Mutations in an antibody Fv designed against a Daphnia Swi5-dependent recombination DNA repair protein 1 homolog

The starting design is an antibody Fv that lies along a helix of the Daphnia Swi5-dependent recombination DNA repair protein 1 homolog. Its light chain (LC) touches the helix with all three CDR loops and also reaches the target's C-terminal tail, while the heavy chain (HC) meets the helix through CDR-H3. Every structure and outcome here is a prediction, and nothing comes from binding measurements.

Starting design: VH: EVQLVESGGGLVQPGGSLRLSCAASGFTLSDYDMHWVRQAPGKGLEWVASIDTDDGDTYYADSVKGRFTISADTSKNTAYLQMNSLRAEDTAVYYCARDLRSPHPLLRGRFDYWGQGTLVTVSS VL: DIQMTQSPSSLSASVGDRVTITCRASQSVTNLIAWYQQKPGKAPKLLIYSTDILYSGVPSRFSGSRSGTDFTLTISSLQPEDFATYYCQQADTYTGTWTFGQGTKVEIK

Target: MENSMEQIIKRIKEKEEILRKLKMVKLHRAKHNTTELENLIKEWLGVCQQTLQDLEQKLKDQSSDSADIGIPKILEHLNIEPELVGYSIEDEMFTN

Computed backbone of the complex, before any changes:
Amino acid sequence: MENSMEQIIKRIKEKEEILRKLKMVKLHRAKHNTTELENLIKEWLGVCQQTLQDLEQKLKDQSSDSADIGIPKILEHLNIEPELVGYSIEDEMFTN
Amino acid sequence: EVQLVESGGGLVQPGGSLRLSCAASGFTLSDYDMHWVRQAPGKGLEWVASIDTDDGDTYYADSVKGRFTISADTSKNTAYLQMNSLRAEDTAVYYCARDLRSPHPLLRGRFDYWGQGTLVTVSS
Amino acid sequence: DIQMTQSPSSLSASVGDRVTITCRASQSVTNLIAWYQQKPGKAPKLLIYSTDILYSGVPSRFSGSRSGTDFTLTISSLQPEDFATYYCQQADTYTGTWTFGQGTKVEIK
């Protein structure tokens, strides 16, 4: 049985794919209500960021050594590009 | 027109209890999450409690956890805040607020409509 | 435990001025930041959510932006009706904690 971390990671990857699909739809609908589409993409970006923060905190709550847990390691494990979720490795924070 | 009307505030001694009501009109309460936010005299805003009206999940600020209970009665289109073991630091105007409608629960906490508030004074 | 620190605590400006209010997070936060306006004796009103999305019916002179942990509310041309106190807000949905900044009072000369 996979641990709860693997189940949460699977859900994060599903949300990332939804975000990528929404960005593709934005390209195809540029001639229509682009402000509403941009706002929707921004809101779902916020969902991805909040999910990553929730996962980081849950892993820290389950671990006796939280120093090895961080968003960069979660993104590396998931093979998710930091820029897709608005995270700066250099700045060690969300920037979008 | 969307309206929220709070009632039930007043003067109470420390250790006492009050029940606040938030009567909603112009929308169906069960379609929105509901919140209580308070403001002590001359101070800023402080979130107090929230209820997800779809699944009944509740959330509380640490300062009120265990003493306050948020609930909703969808048949009366009314949210409630039961306040027990009141302290002087609970003195504030209490606002109820509606969440901005969103397809995802993580987008909670954007309060688009507010009531006018009800004053709770906790004093010896 | 995330704290939001607003600056300045108060300011005075003339009609037509560009006004900037900053809210700094104590650590990295998501883009789930909102701004509210509160006039004396009234309930707050939502202006902006998700950092830079303008709430329906809010005048376009209001805008939001971000640089790192600094979030900014800008009023491009201050109007007499903009005299109010402004609050930023962030959410931490893991703990269920929603934190407001301490407020910025805008006075019109």

Numbering is sequential along each chain, with no antibody scheme applied. Residues marked HC or LC belong to the binder, and unmarked ones to the target. Each step modifies the best design so far and is compared with it.

The first step is LC p.Asp52Lys in CDR-L2, where the aspartate forms a salt bridge with Lys42. Predicted binding is greatly reduced, and the mutation is dropped. The variant cannot be placed reliably on the target, probably because an attraction to Lys42 has become a repulsion between two positive charges.

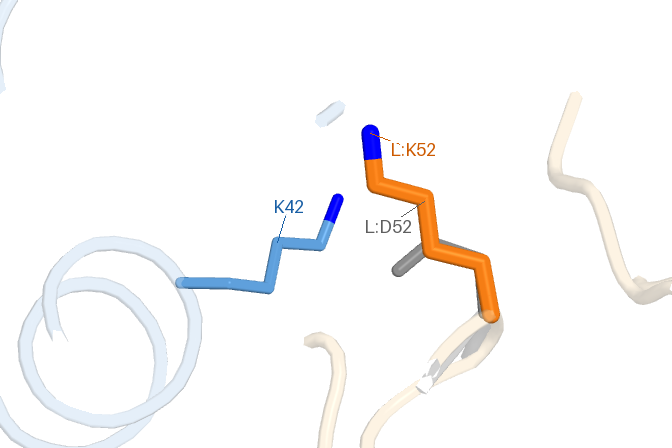
LC p.Asp52Lys laid onto the earlier pose beside Lys42, with the old side chain gray, the new one orange and the target's residues blue. Here and below, any dashes link polar atoms that lie close in one sampled model; the text counts only contacts that most of the models share.

Step 2 combines LC p.Thr30Ser and LC p.Tyr49Val. The CDR-L1 threonine rests against Gln49, Gln50 and Gln53, and the framework tyrosine only grazes Glu43. The modelled interface improves, and both mutations are carried forward. LC Ser30 hydrogen-bonds to Gln50 and, through its backbone, to Gln53, while LC Val49 makes no lasting contact. HC Leu106 loses Gln50 and Thr51, and LC Thr93 loses its hydrogen bond to Gln50. A smaller polar residue may fit better among the glutamines, but the credit cannot be divided between the mutations.

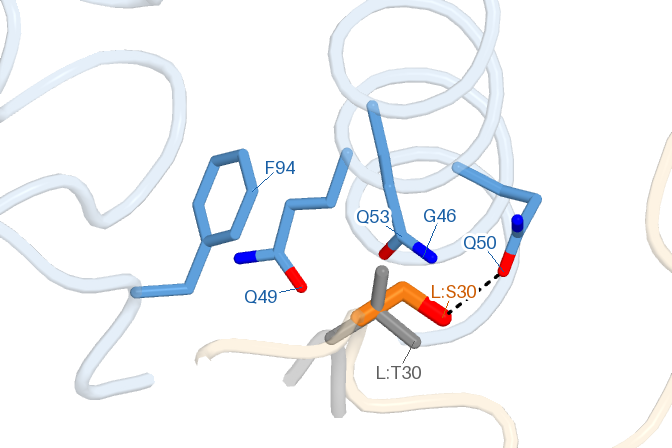
LC p.Thr30Ser with Gly46, Gln49, Gln50, Gln53 and Phe94.

Next come LC p.Asn31Trp and LC p.Tyr94Asn. The CDR-L1 asparagine lies against Lys42 and hydrogen-bonds to its backbone, with a further bond from its own backbone to Gln49. The CDR-L3 tyrosine contacts Asp54 and makes a backbone hydrogen bond to it. The calculation strongly disfavors the pair, which is discarded. No dependable pose emerges. Tryptophan may be too bulky so near the helix, though either mutation could be responsible.

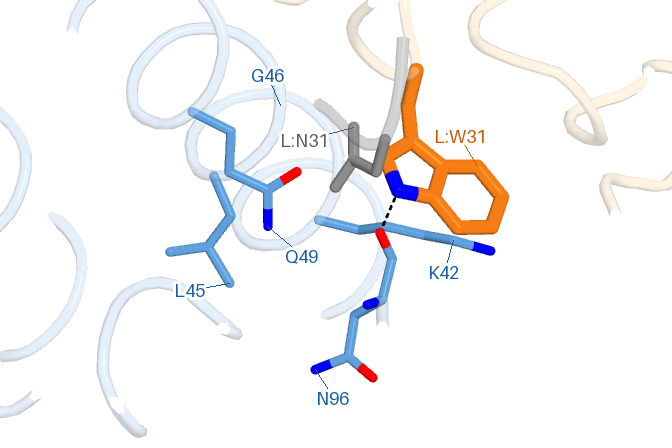
LC p.Asn31Trp with Lys42, Leu45, Gly46, Gln49 and Asn96.

In step 4, HC p.Ser102Gly removes a CDR-H3 side chain that just brushes Glu43. This is predicted to be beneficial and is kept. The glycine has no persistent target contact, but HC Leu106 regains Thr51 and LC Thr93 recovers its hydrogen bond to Gln50. The effect seems indirect, perhaps because glycine's flexible backbone lets the loop settle.

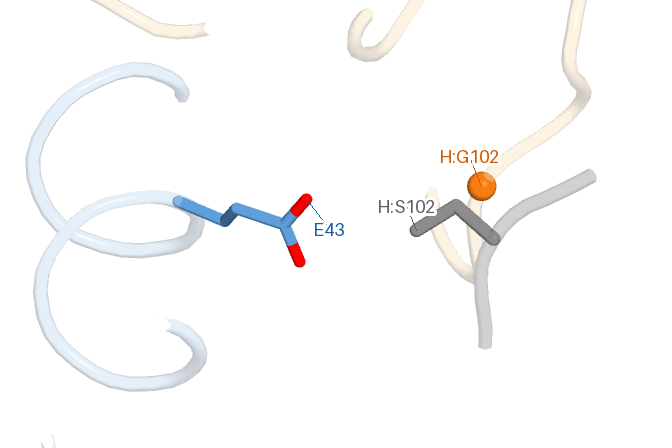
HC p.Ser102Gly near Glu43.

The neighboring proline, which rests on Trp44, is the site of HC p.Pro103Trp. Predicted binding is improved, and this becomes the best design so far. The tryptophan spreads across Leu40, Glu43, Trp44 and Val47 and hydrogen-bonds to Glu43, although HC Leu106 loses touch with Val47. An indole likely suits this patch because it covers nonpolar surface while offering a hydrogen-bond donor to the acid alongside.

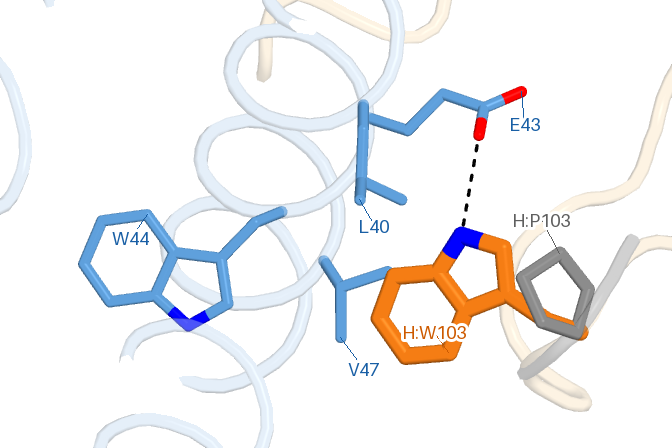
HC p.Pro103Trp with Leu40, Glu43, Trp44 and Val47.

Step 6 makes two isomer swaps, HC p.Leu107Ile and LC p.Ile53Leu. The CDR-H3 leucine contacts Glu43 and Val47, and the CDR-L2 isoleucine contacts Asn39 and Lys42. The modelled interface deteriorates, so neither is retained. HC Ile107 holds only Val47, whereas LC Leu53 keeps its partners and adds Glu43. Branching nearer the backbone may limit the reach of the HC residue, but the pair does not isolate that effect.

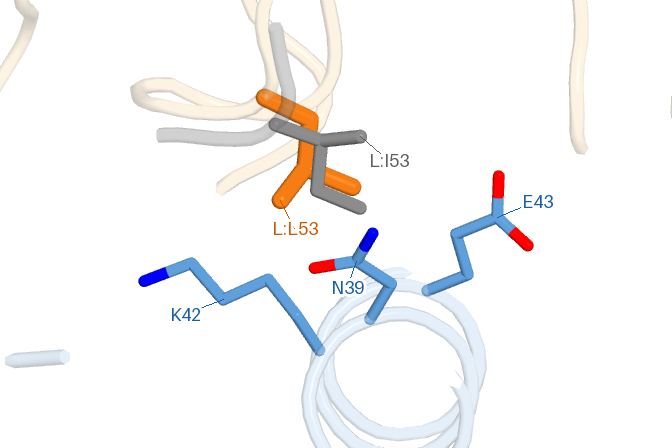
LC p.Ile53Leu with Asn39, Lys42 and Glu43.

Step 7 pairs the reversion HC p.Trp103Pro with LC p.Tyr94Glu. The tryptophan covers the patch around Trp44, and the tyrosine now runs along Asp54, Gln57, Lys58 and Asp61, hydrogen-bonding to Asp61 and, by its backbone, to Asp54. The combination is predicted to be highly deleterious and is set aside. The proline touches Leu40, Glu43 and Trp44 but lacks Val47 and the hydrogen bond. LC Glu94 forms salt bridges with Arg11 and Lys15 yet sits near the negative Asp54, and LC Thr93 loses its bonds to Gln50 and Asp54. Undoing step 5 presumably costs something, and added negative charge may unsettle CDR-L3 as well.

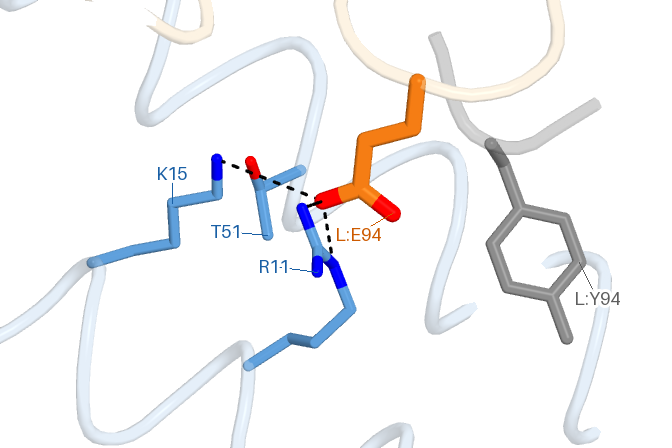
LC p.Tyr94Glu with Arg11, Lys15 and Thr51, the old binder laid onto the new pose.

LC p.Ser30Val follows, replacing the serine that touches Gln49 and hydrogen-bonds to Gln50 and Gln53. Predicted binding is sharply reduced, and the serine stays. The calculation finds no trustworthy placement for the variant. Valine is about the size of the original threonine, which did allow a pose, so the likely problem is the lack of a hydroxyl among the polar glutamines.

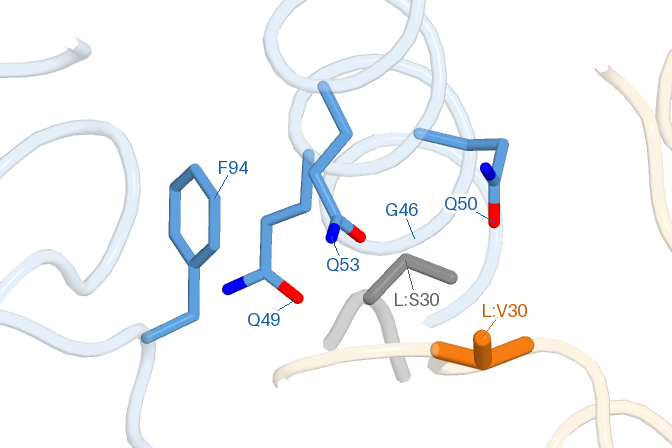
LC p.Ser30Val with Gly46, Gln49, Gln50, Gln53 and Phe94.

In step 9, LC p.Ile53Phe puts a ring in place of the isoleucine lying against Asn39 and Lys42. It is disfavored by the calculation and is not adopted. The phenylalanine keeps Asn39 and reaches Thr35 but gives up Lys42. The ring may fit less well than isoleucine against the nonpolar stem of that lysine.

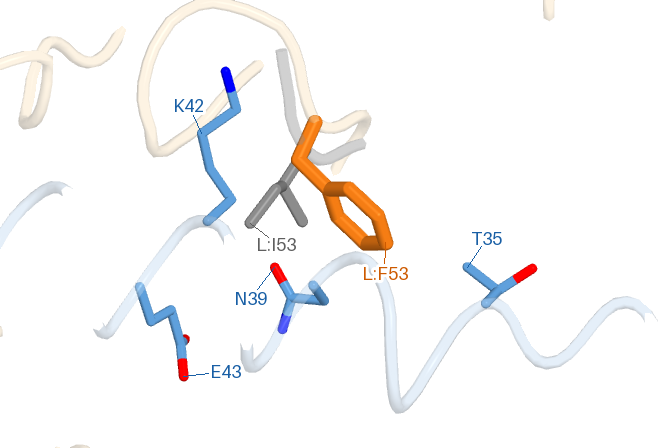
LC p.Ile53Phe with Thr35, Asn39, Lys42 and Glu43.

HC p.Leu106Thr then alters the CDR-H3 leucine that touches Gln50 and Thr51. Predicted binding is essentially unchanged, and the leucine remains. The threonine contacts Val47 and Gln50, while a salt bridge between HC Arg110 and Glu43 disappears. This spot appears to accept a smaller, more polar residue.

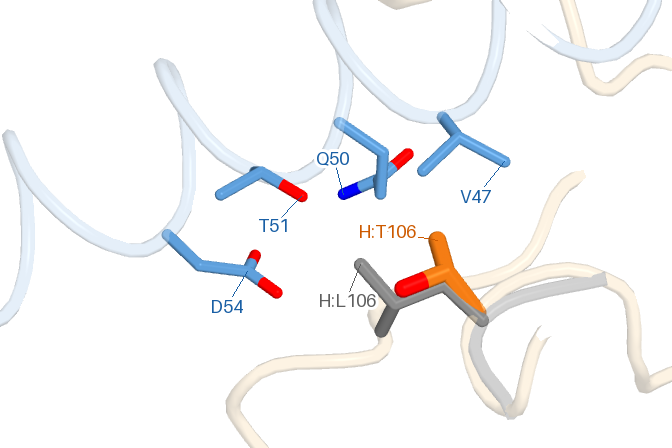
HC p.Leu106Thr with Val47, Gln50, Thr51 and Asp54.

Step 11 joins LC p.Asn31Gln to LC p.Tyr94Asn. The old asparagine bonds to the backbone of Lys42 and to Gln49, and the tyrosine spans Asp54 to Asp61. The modelled interface deteriorates severely, and both are rejected. LC Gln31 preserves those bonds and adds contact with Leu45 and Gly46. LC Asn94 touches and hydrogen-bonds to Asp54 but falls short of Gln57, Lys58 and Asp61, and the bridge from HC Arg110 to Glu43 is lost. Removing the long aromatic side chain is a plausible cause, although the longer amide at LC position 31 may contribute.

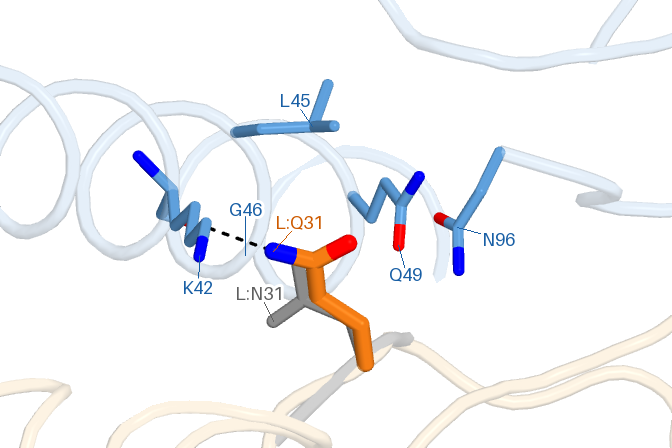
LC p.Asn31Gln with Lys42, Leu45, Gly46, Gln49 and Asn96.

LC p.Ala91Ser adds a hydroxyl to a CDR-L3 residue in faint contact with Gln50. The mutation is predicted to be neutral and is not taken up. The serine is just as marginal, and LC Ile53 picks up Glu43. The position probably lies too far from the target for so small a change to matter.

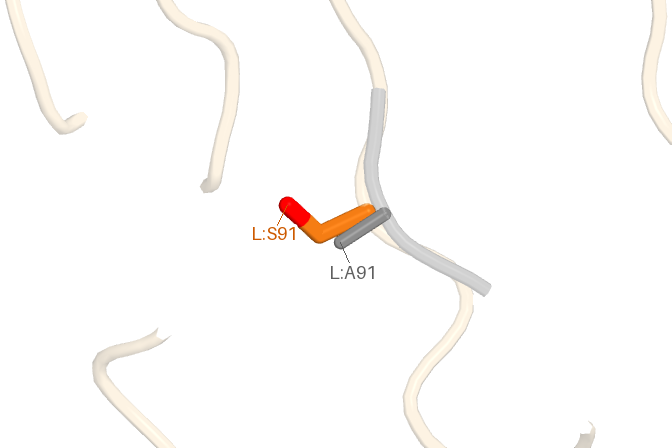
LC p.Ala91Ser, with no target residue near enough to be drawn.

With HC p.Leu106Lys, step 13 returns to the leucine beside Gln50 and Thr51. The calculation favors neither version, so the best design so far stands. The lysine lies against Val47 and Thr51 and forms a salt bridge with Asp54. As with threonine, contacts shift without net gain, suggesting a tolerant site where the new ion pair may only repay the cost of desolvating it.

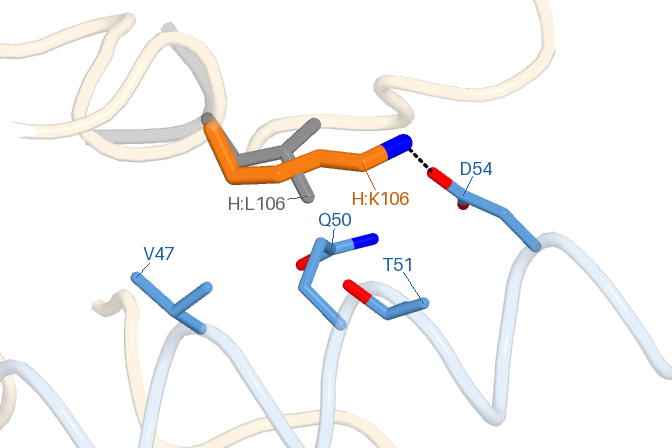
HC p.Leu106Lys with Val47, Gln50, Thr51 and Asp54.

Step 14 is LC p.Asn31Ile, which replaces the amide bonded to the backbone of Lys42. It is predicted to be deleterious and is left out. The isoleucine touches Lys42, Leu45 and Gly46 and keeps the backbone bond to Gln49, but cannot donate to Lys42, and LC Arg66 loses contact with Thr95. Extra nonpolar contact apparently does not make up for the missing hydrogen bond.

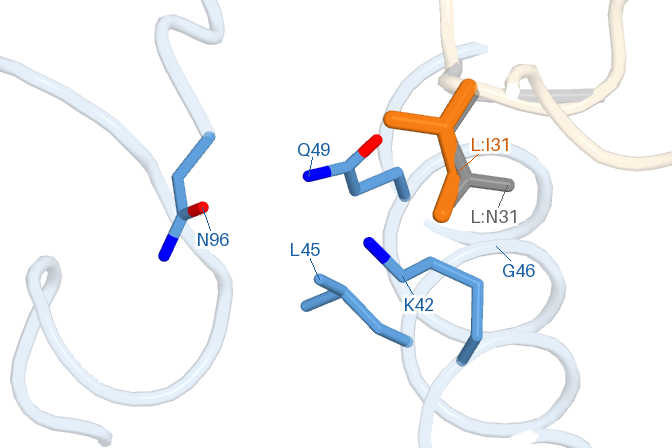
LC p.Asn31Ile with Lys42, Leu45, Gly46, Gln49 and Asn96.

HC p.Leu107Val shortens the side chain that meets Glu43 and Val47. Predicted binding is reduced, and the leucine is retained. Valine scarcely reaches either residue. Together with isoleucine's loss of Glu43 in step 6, this suggests that the site needs leucine's length and more distant branch point.

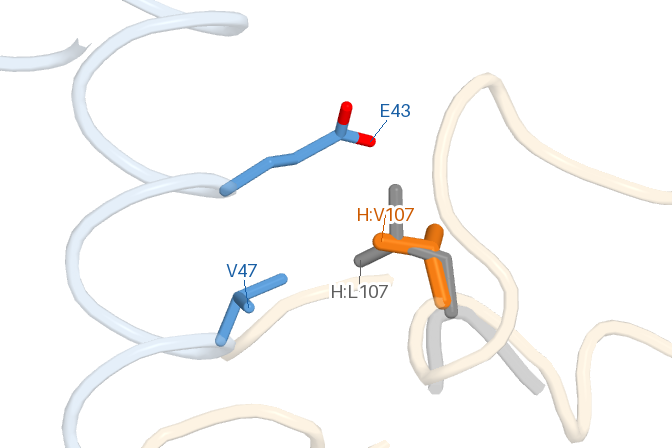
HC p.Leu107Val with Glu43 and Val47.

The best design overall is the one from step 5, carrying LC p.Thr30Ser, LC p.Tyr49Val, HC p.Ser102Gly and HC p.Pro103Trp. Its predicted binding is greatly improved over the start, and its interface is modelled with confidence.

Final design: VH: EVQLVESGGGLVQPGGSLRLSCAASGFTLSDYDMHWVRQAPGKGLEWVASIDTDDGDTYYADSVKGRFTISADTSKNTAYLQMNSLRAEDTAVYYCARDLRGWHPLLRGRFDYWGQGTLVTVSS VL: DIQMTQSPSSLSASVGDRVTITCRASQSVSNLIAWYQQKPGKAPKLLIVSTDILYSGVPSRFSGSRSGTDFTLTISSLQPEDFATYYCQQADTYTGTWTFGQGTKVEIK

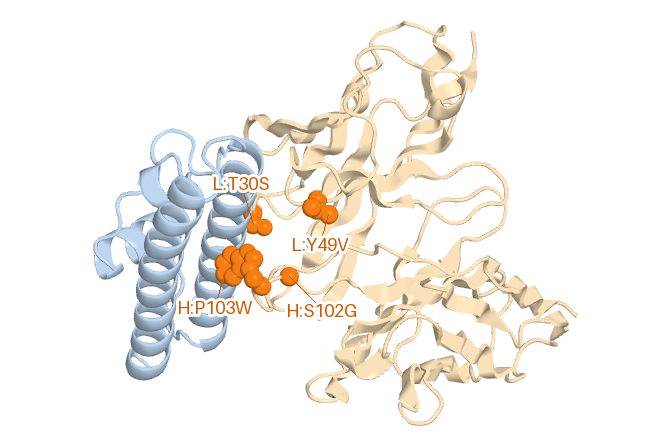
The whole final complex, with the target pale blue, the binder pale orange and the side chains that differ from the start as orange spheres.

Against this target, the predictions favor nonpolar cover on the patch formed by Leu40, Glu43, Trp44 and Val47, supplied by HC Trp103 and HC Leu107, with the flexible HC Gly102 alongside. Around Lys42 they favor an acid at LC 52, an amide bonding to the target backbone at LC 31, and isoleucine at LC 53. The glutamines call for a small hydroxyl-bearing residue at LC 30. Tyrosine at LC 94 appears to suit the stretch from Asp54 to Asp61, though it is only ever replaced alongside another mutation. LC Ser28 and LC Arg66 hold the target's tail and LC Thr93 bonds to Gln50 and Asp54, but their importance is untested. HC 106 and LC 91 tolerate the substitutions tried. The predictions argue against positive charge facing Lys42, nonpolar replacements at LC 30 or LC 31, phenylalanine at LC 53, and a shorter side chain at HC 107.